Target, a VapC family toxin of a type II toxin-antitoxin system from Ferrovibrio sp.: MIVLDTDLSATLMQPDLDTPVWRWLLLQTESELHTTCITVAEMLHGALLLPAGARRERMLAALAGCFGEGFGGRVLPFDAAAAVEYADIIVWRRHIEWPIRSRDAQIAAIARVHGATLATRYAADYGECGIRVINPWELM

Starting binder, a nanobody (VHH) of 115 residues: EVQLVESGGGLVQTGDSLRLSCAASGSSRPILIMAWFRQAPGKQRELVARVDILGDTAYADFAKVRFTISRDTAKQTVYLQMSSLRPEDTAVYYCAVVVFIRLYWGQGTQVTVSS

The site on the target includes the helical residues L12, M13, W22, L25, L26, E30, R55, R58, M59, A62, G65, C66, E69, G70 and F71, along with Q14, P15, D16, L17, Q28, L33 and R74 in loops. The nanobody meets it with its three binding loops, CDR1, CDR2 and CDR3. Residues are numbered sequentially along each chain, not by an antibody scheme, and every substitution is in the binder.

All structures and effects on binding described here are computed, not measured. Each trial modifies the current lead, the best design so far, and is compared with it.

## Trial 1: position 33

Problem: What happens when I33F puts an aromatic ring into CDR1?

Solution: The modelled interface improves, and I33F is carried forward. The isoleucine touches only target P15, whereas phenylalanine reaches both P15 and L17. Binder V98 also gains contact with target P15, and binder L103 with target L17. The longer side chain probably helps cover this nonpolar stretch of target loop.

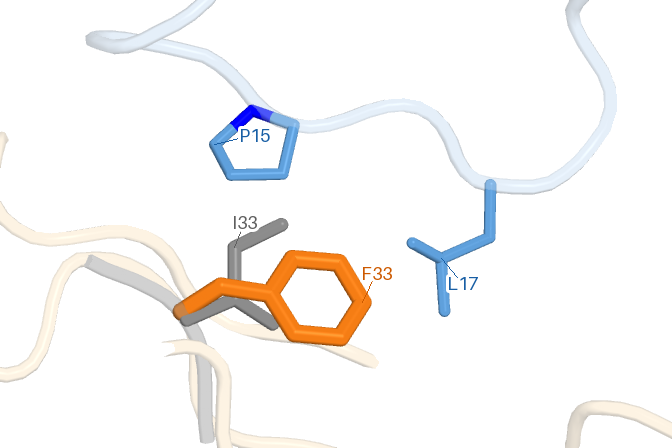
I33F beside target P15 and L17, with the old side chain in gray, the new one in orange and target residues in blue. Throughout, dashed lines are the polar contacts of just the one model drawn; some don't hold up in repeat predictions, and the text doesn't count them.

## Trial 2: positions 100 and 101

Problem: How does the design fare with F100G and I101V, which shrink neighboring CDR3 residues?

Solution: It comes out far behind in the prediction, and the lead is unchanged. In the lead, binder F100 lies against target L12, E30, C66, G70 and F71, while I101 meets target L25, Q28, E30 and L33. The variant cannot be placed reliably on the target, so its contacts are unknown. Removing a whole aromatic ring is the likelier cause, though neither substitution is tested alone.

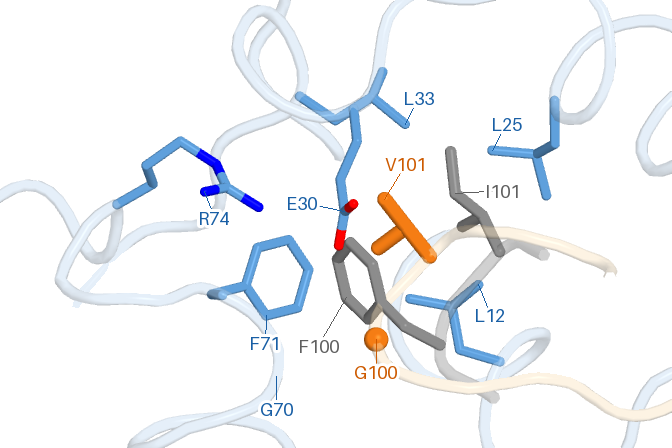
F100G and I101V near target L12, L25, E30, L33, G70 and F71.

## Trial 3: position 102

Problem: Does R102K, an exchange of positive residues in CDR3, alter the prediction?

Solution: The outcome is essentially unchanged, and the lead keeps R102. Arginine rests against target E30 and forms a salt bridge with it, while lysine keeps only the packing. Elsewhere, binder R50 gains a hydrogen bond to the backbone of target P15. Either the salt bridge contributes little or the new bond offsets its loss.

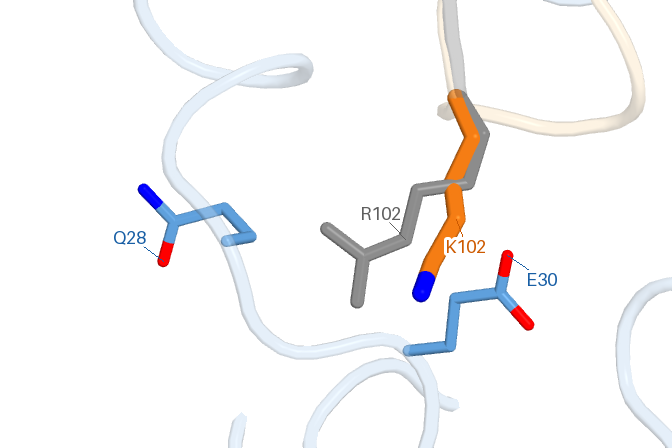
R102K alongside target Q28 and E30.

## Trial 4: position 101

Problem: What follows when I101N replaces a hydrophobic CDR3 side chain with an amide?

Solution: The modelled interaction gets stronger, and I101N joins the lead. Isoleucine packs against target L25, Q28, E30 and L33. Asparagine retains the contact with L33 and hydrogen-bonds to the backbone of L25 and Q28, which suggests that this spot offers polar groups that a hydrocarbon cannot satisfy.

The surroundings adjust too. Binder R29 gains target G70, binder L32 gains target M13, and binder F100 trades target C66 for L33. Binder R102 loses target E30 altogether, another sign that this salt bridge is dispensable.

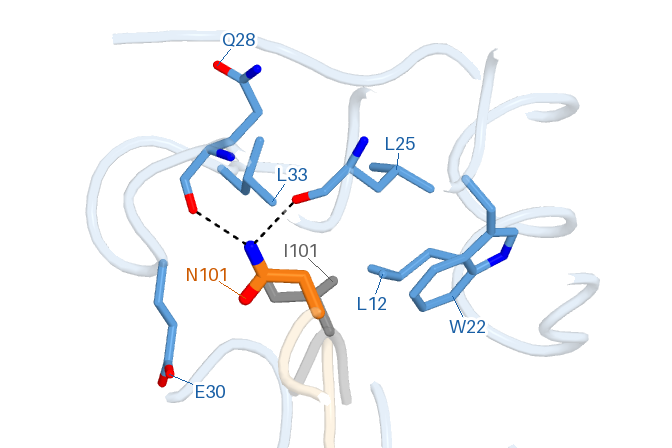
I101N among target L12, W22, L25, Q28, E30 and L33.

## Trial 5: positions 53 and 101

Problem: What is the effect of I53L in CDR2 together with N101W in CDR3?

Solution: The modelled interface deteriorates sharply, so neither is kept. Binder residue 53 touches target A62 as either isoleucine or leucine. Tryptophan at 101 packs against target L12, E30, L33 and F71, but the backbone hydrogen bonds disappear.

Some contacts appear elsewhere, including binder L103 with target L26, while binder R29, L32 and V98 lose target G70, M13 and P15, respectively. The bulky ring may sacrifice polar bonding and displace its neighbors, although I53L could share the blame.

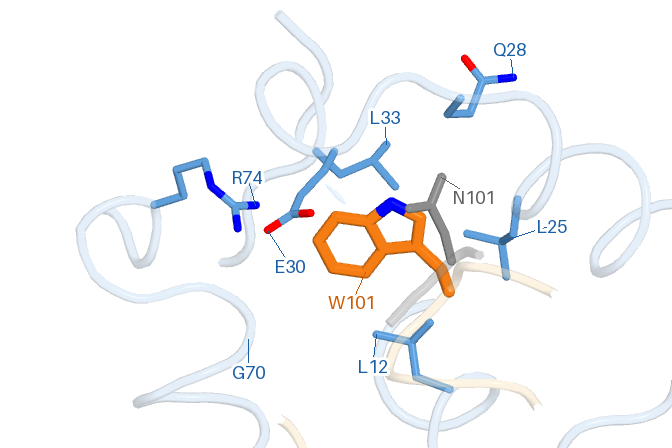
N101W with target L12, L25, Q28, E30 and L33.

## Trial 6: positions 28 and 101

Problem: How does the prediction respond to S28L in CDR1 combined with N101D?

Solution: The pair is computed to be strongly unfavorable, and the lead stands. Binder residue 28 only grazes target E69 before and after. Aspartate at 101 loses the backbone hydrogen bonds and makes just faint contact with target L12, L26, E30 and L33. Binder F100 loses target E30 and L33, though it gains C66.

Aspartate resembles asparagine in shape, but it cannot donate hydrogen bonds to backbone carbonyls, and it brings a negative charge near target E30. That plausibly explains the decline, without ruling out a role for S28L.

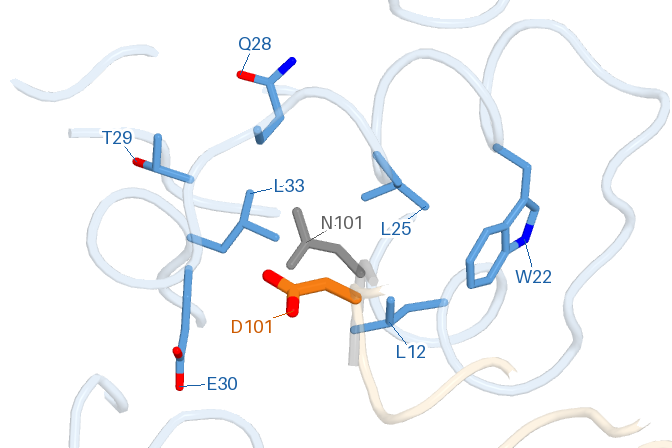
N101D near target L12, L25, Q28, E30 and L33.

## Trial 7: position 32

Problem: What does L32G, which removes a CDR1 side chain, do to the interface?

Solution: The modelled interaction gets weaker, and L32 stays. Leucine packs against target M13 and P15, whereas glycine merely brushes M13. Binder L103 also loses target L17. New contacts, including a hydrogen bond from binder D52 to target Q14, do not make up the difference. The likely costs are lost hydrophobic packing and a more flexible loop.

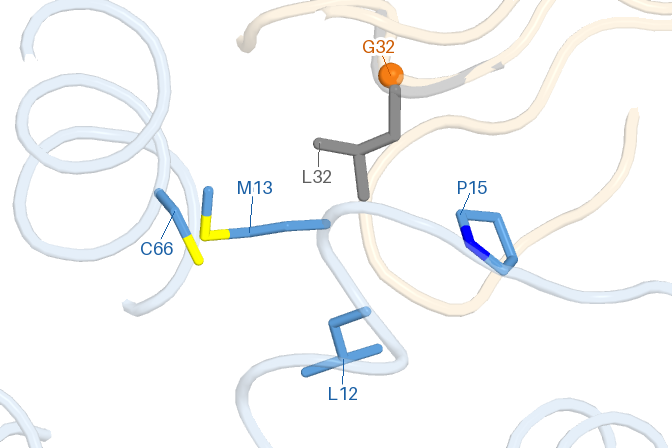
L32G beside target L12, M13, P15 and C66.

## Trial 8: positions 29 and 100

Problem: Where do R29K in CDR1 and F100H in CDR3 leave the design?

Solution: It comes out behind in the prediction, and both are dropped. Lysine at 29 preserves the salt bridge with target E30 and the contact with G70, but loses E69 and sits near the like charge of target R74. Histidine at 100 touches the same target residues as phenylalanine: L12, E30, L33, G70 and F71. Binder L32 loses target M13.

Charge repulsion could be responsible, as could a more polar ring in largely hydrophobic surroundings. This trial cannot separate them.

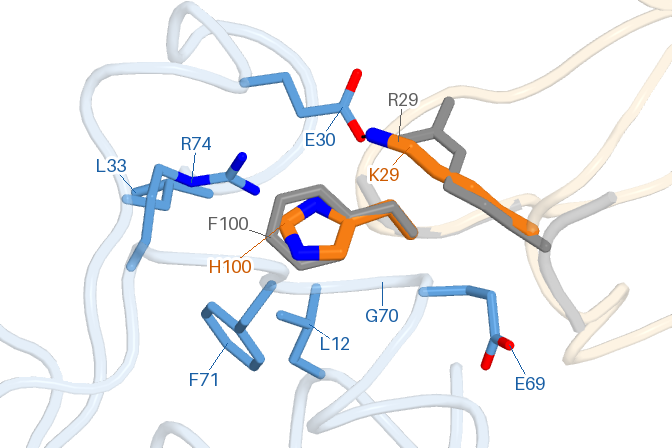
R29K and F100H with target L12, E30, L33, E69, G70, F71 and R74.

## Trial 9: position 54

Problem: How does L54I, which moves a side-chain branch in CDR2, compare with the lead?

Solution: The two are about level in the prediction, so L54 remains. Isoleucine keeps the packing against target R58 and M59 and the backbone hydrogen bond to R58, losing only the contact with R55. The position seems to tolerate either shape of medium-sized hydrophobic side chain.

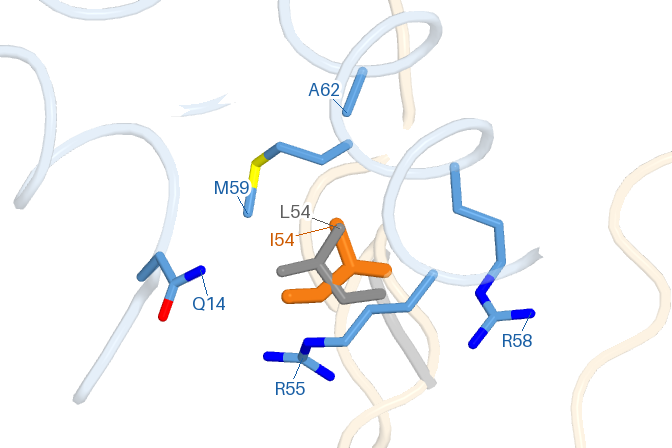
L54I next to target R55, R58 and M59.

## Trial 10: positions 33 and 58

Problem: What results from pairing F33M in CDR1 with A58K in CDR2?

Solution: The pair is computed to be favorable, and both enter the lead. Methionine touches target P15 and L17, just as phenylalanine does, and binder residue 58 has no persistent target contact as either alanine or lysine. The contacts therefore do not explain the gain. Flexible methionine may fit more comfortably, or lysine may suit the negative charge of target D16, but neither can be credited alone.

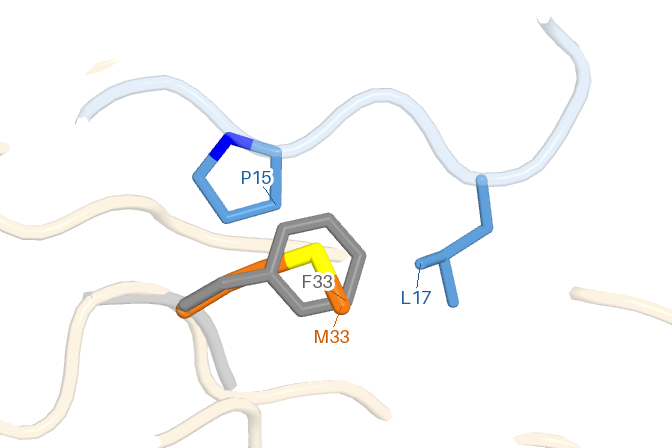
F33M against target P15 and L17.

## Trial 11: position 56

Problem: What happens when D56W exchanges an acidic CDR2 residue for a large aromatic one?

Solution: The modelled interface deteriorates, and D56 is retained. Aspartate forms a salt bridge with target R55, which tryptophan hardly reaches. Binder L54 loses its contact with R55 as well. Tryptophan can stack against arginine, but here the opposite charge appears to be more useful.

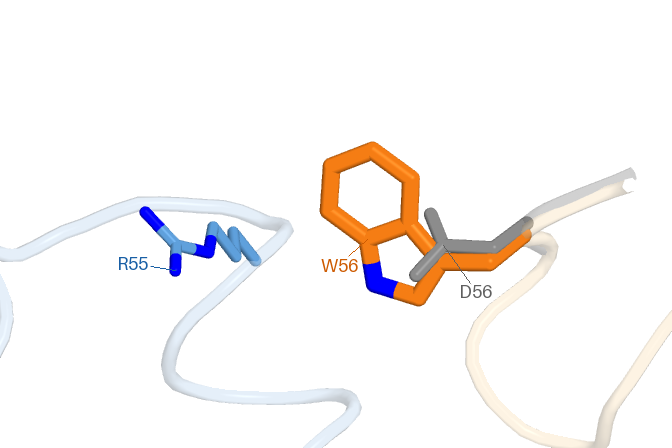
D56W near target R55.

## Trial 12: positions 53 and 101

Problem: How do the smaller side chains of I53V and N101T affect the design?

Solution: The modelled interaction stays about the same, and the lead is unchanged. Valine at 53 keeps target A62 and adds M13. Threonine at 101 still touches target L33, but hydrogen-bonds to E30 in place of the L25 and Q28 backbone. Other contacts shift: binder L32 trades target M13 for L12 and C66, for example, and binder L54 loses its packing against target R58.

A small, neutral hydrogen-bonding residue seems to suit position 101 even with a different partner, although the two substitutions could be offsetting each other.

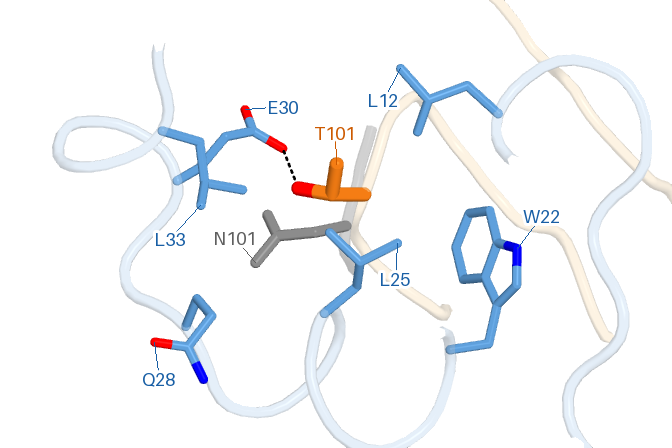
N101T among target L25, Q28, E30 and L33.

## Trial 13: positions 33 and 53

Problem: What is the outcome of M33I, which restores the starting residue, together with I53L?

Solution: The variant comes out behind in the prediction and is set aside. Isoleucine at 33 touches target P15 but no longer L17, while residue 53 keeps target A62. Binder L32 and V98 lose target P15, and binder L103 loses target L17, although binder K58 gains a salt bridge with target D16.

This largely reverses the contact changes of trial 1, supporting the idea that position 33 needs enough reach to cover L17. However, I53L is also present in the unfavorable trial 5 and may carry its own cost.

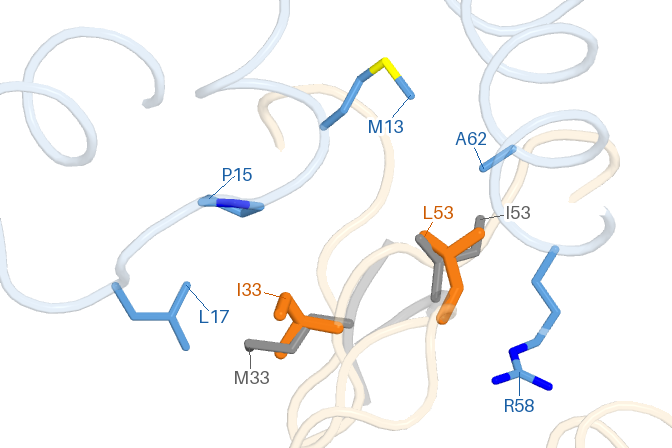
M33I and I53L with target M13, P15, L17, R58 and A62.

## Trial 14: position 98

Problem: How does the interface respond when V98F enlarges a hydrophobic CDR3 residue?

Solution: The substitution is computed to be unfavorable, so V98 stays. Valine packs against target P15 and W22, and phenylalanine adds L17. Binder F37 also reaches target L17, but binder M33 loses it. The ring probably crowds a patch that is already well covered, so extra contact need not mean a better fit.

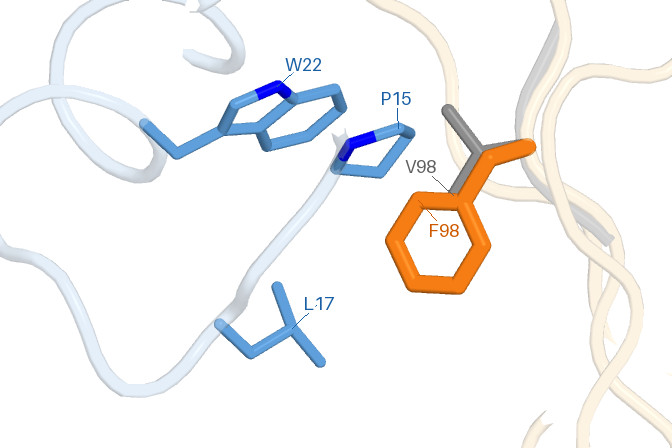
V98F beside target P15, L17 and W22.

## Trial 15: positions 54 and 103

Problem: What do L54P in CDR2 and L103R in CDR3 do together?

Solution: The modelled interaction gets much weaker, and neither is adopted. Proline at 54 keeps target R55, M59 and the backbone hydrogen bond to R58, but loses its packing against R58, which binder I53 takes up. Arginine at 103 retains target L17 and adds L26.

Such modest contact changes do not account for so large a decline. Proline may strain CDR2, or arginine may pay for placing its charge against target leucines, and the two effects cannot be separated.

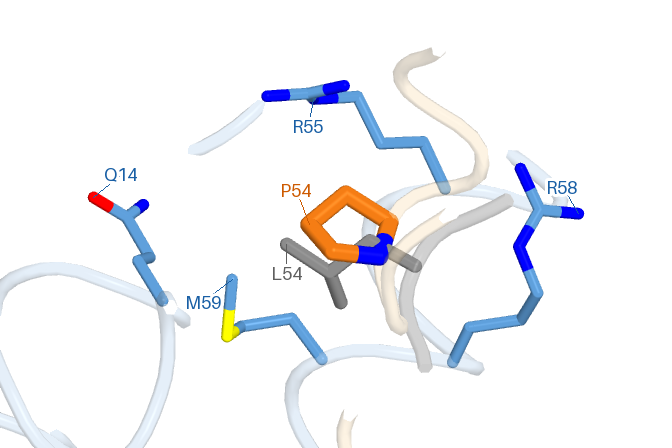
L54P near target Q14, R55, R58 and M59.

## The final design

The best design is the lead from trial 10, which differs from the start by I33M, A58K and I101N. It comes out far ahead of the starting nanobody in the prediction, and its interface is modelled with confidence.

Final sequence: EVQLVESGGGLVQTGDSLRLSCAASGSSRPILMMAWFRQAPGKQRELVARVDILGDTKYADFAKVRFTISRDTAKQTVYLQMSSLRPEDTAVYYCAVVVFNRLYWGQGTQVTVSS

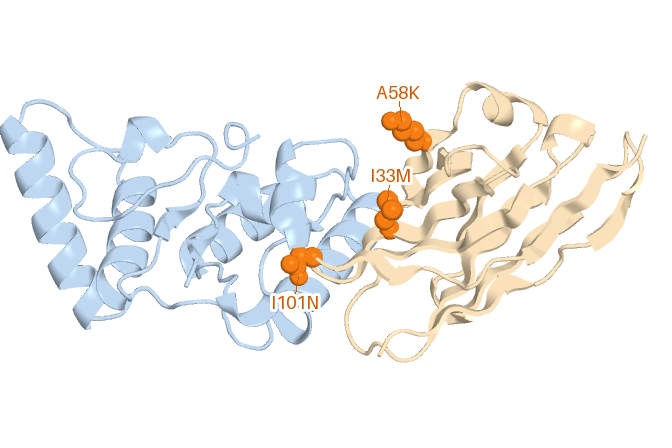
The final complex, with the target in pale blue, the binder in pale orange and the side chains that differ from the start as orange spheres.

## What this target wants from a binder

The predictions favor hydrophobic coverage of target M13, P15, L17 and W22. That means leucine at binder position 32, a side chain long enough to reach L17 at 33 (methionine or phenylalanine), and compact valine at 98, with binder L103 alongside. Glycine at 32 and phenylalanine at 98 are best avoided.

Near target L12, E30, L33, G70 and F71, the predictions favor phenylalanine at binder position 100 and a small, neutral hydrogen-bond donor at 101. Asparagine has the clearest support, and threonine appears tolerable. In CDR2, they favor leucine or isoleucine at 54 against target R58 and M59, and aspartate at 56 opposite target R55. The best design also pairs binder R29 with target E30 and binder R50 with target D16, whereas the salt bridge from binder R102 looks unnecessary.

Glycine or histidine at 100, tryptophan or aspartate at 101, lysine at 29, leucine at 53, proline at 54 and arginine at 103 all appear only in unfavorable pairs. The predictions argue for caution with each, without establishing its individual cost.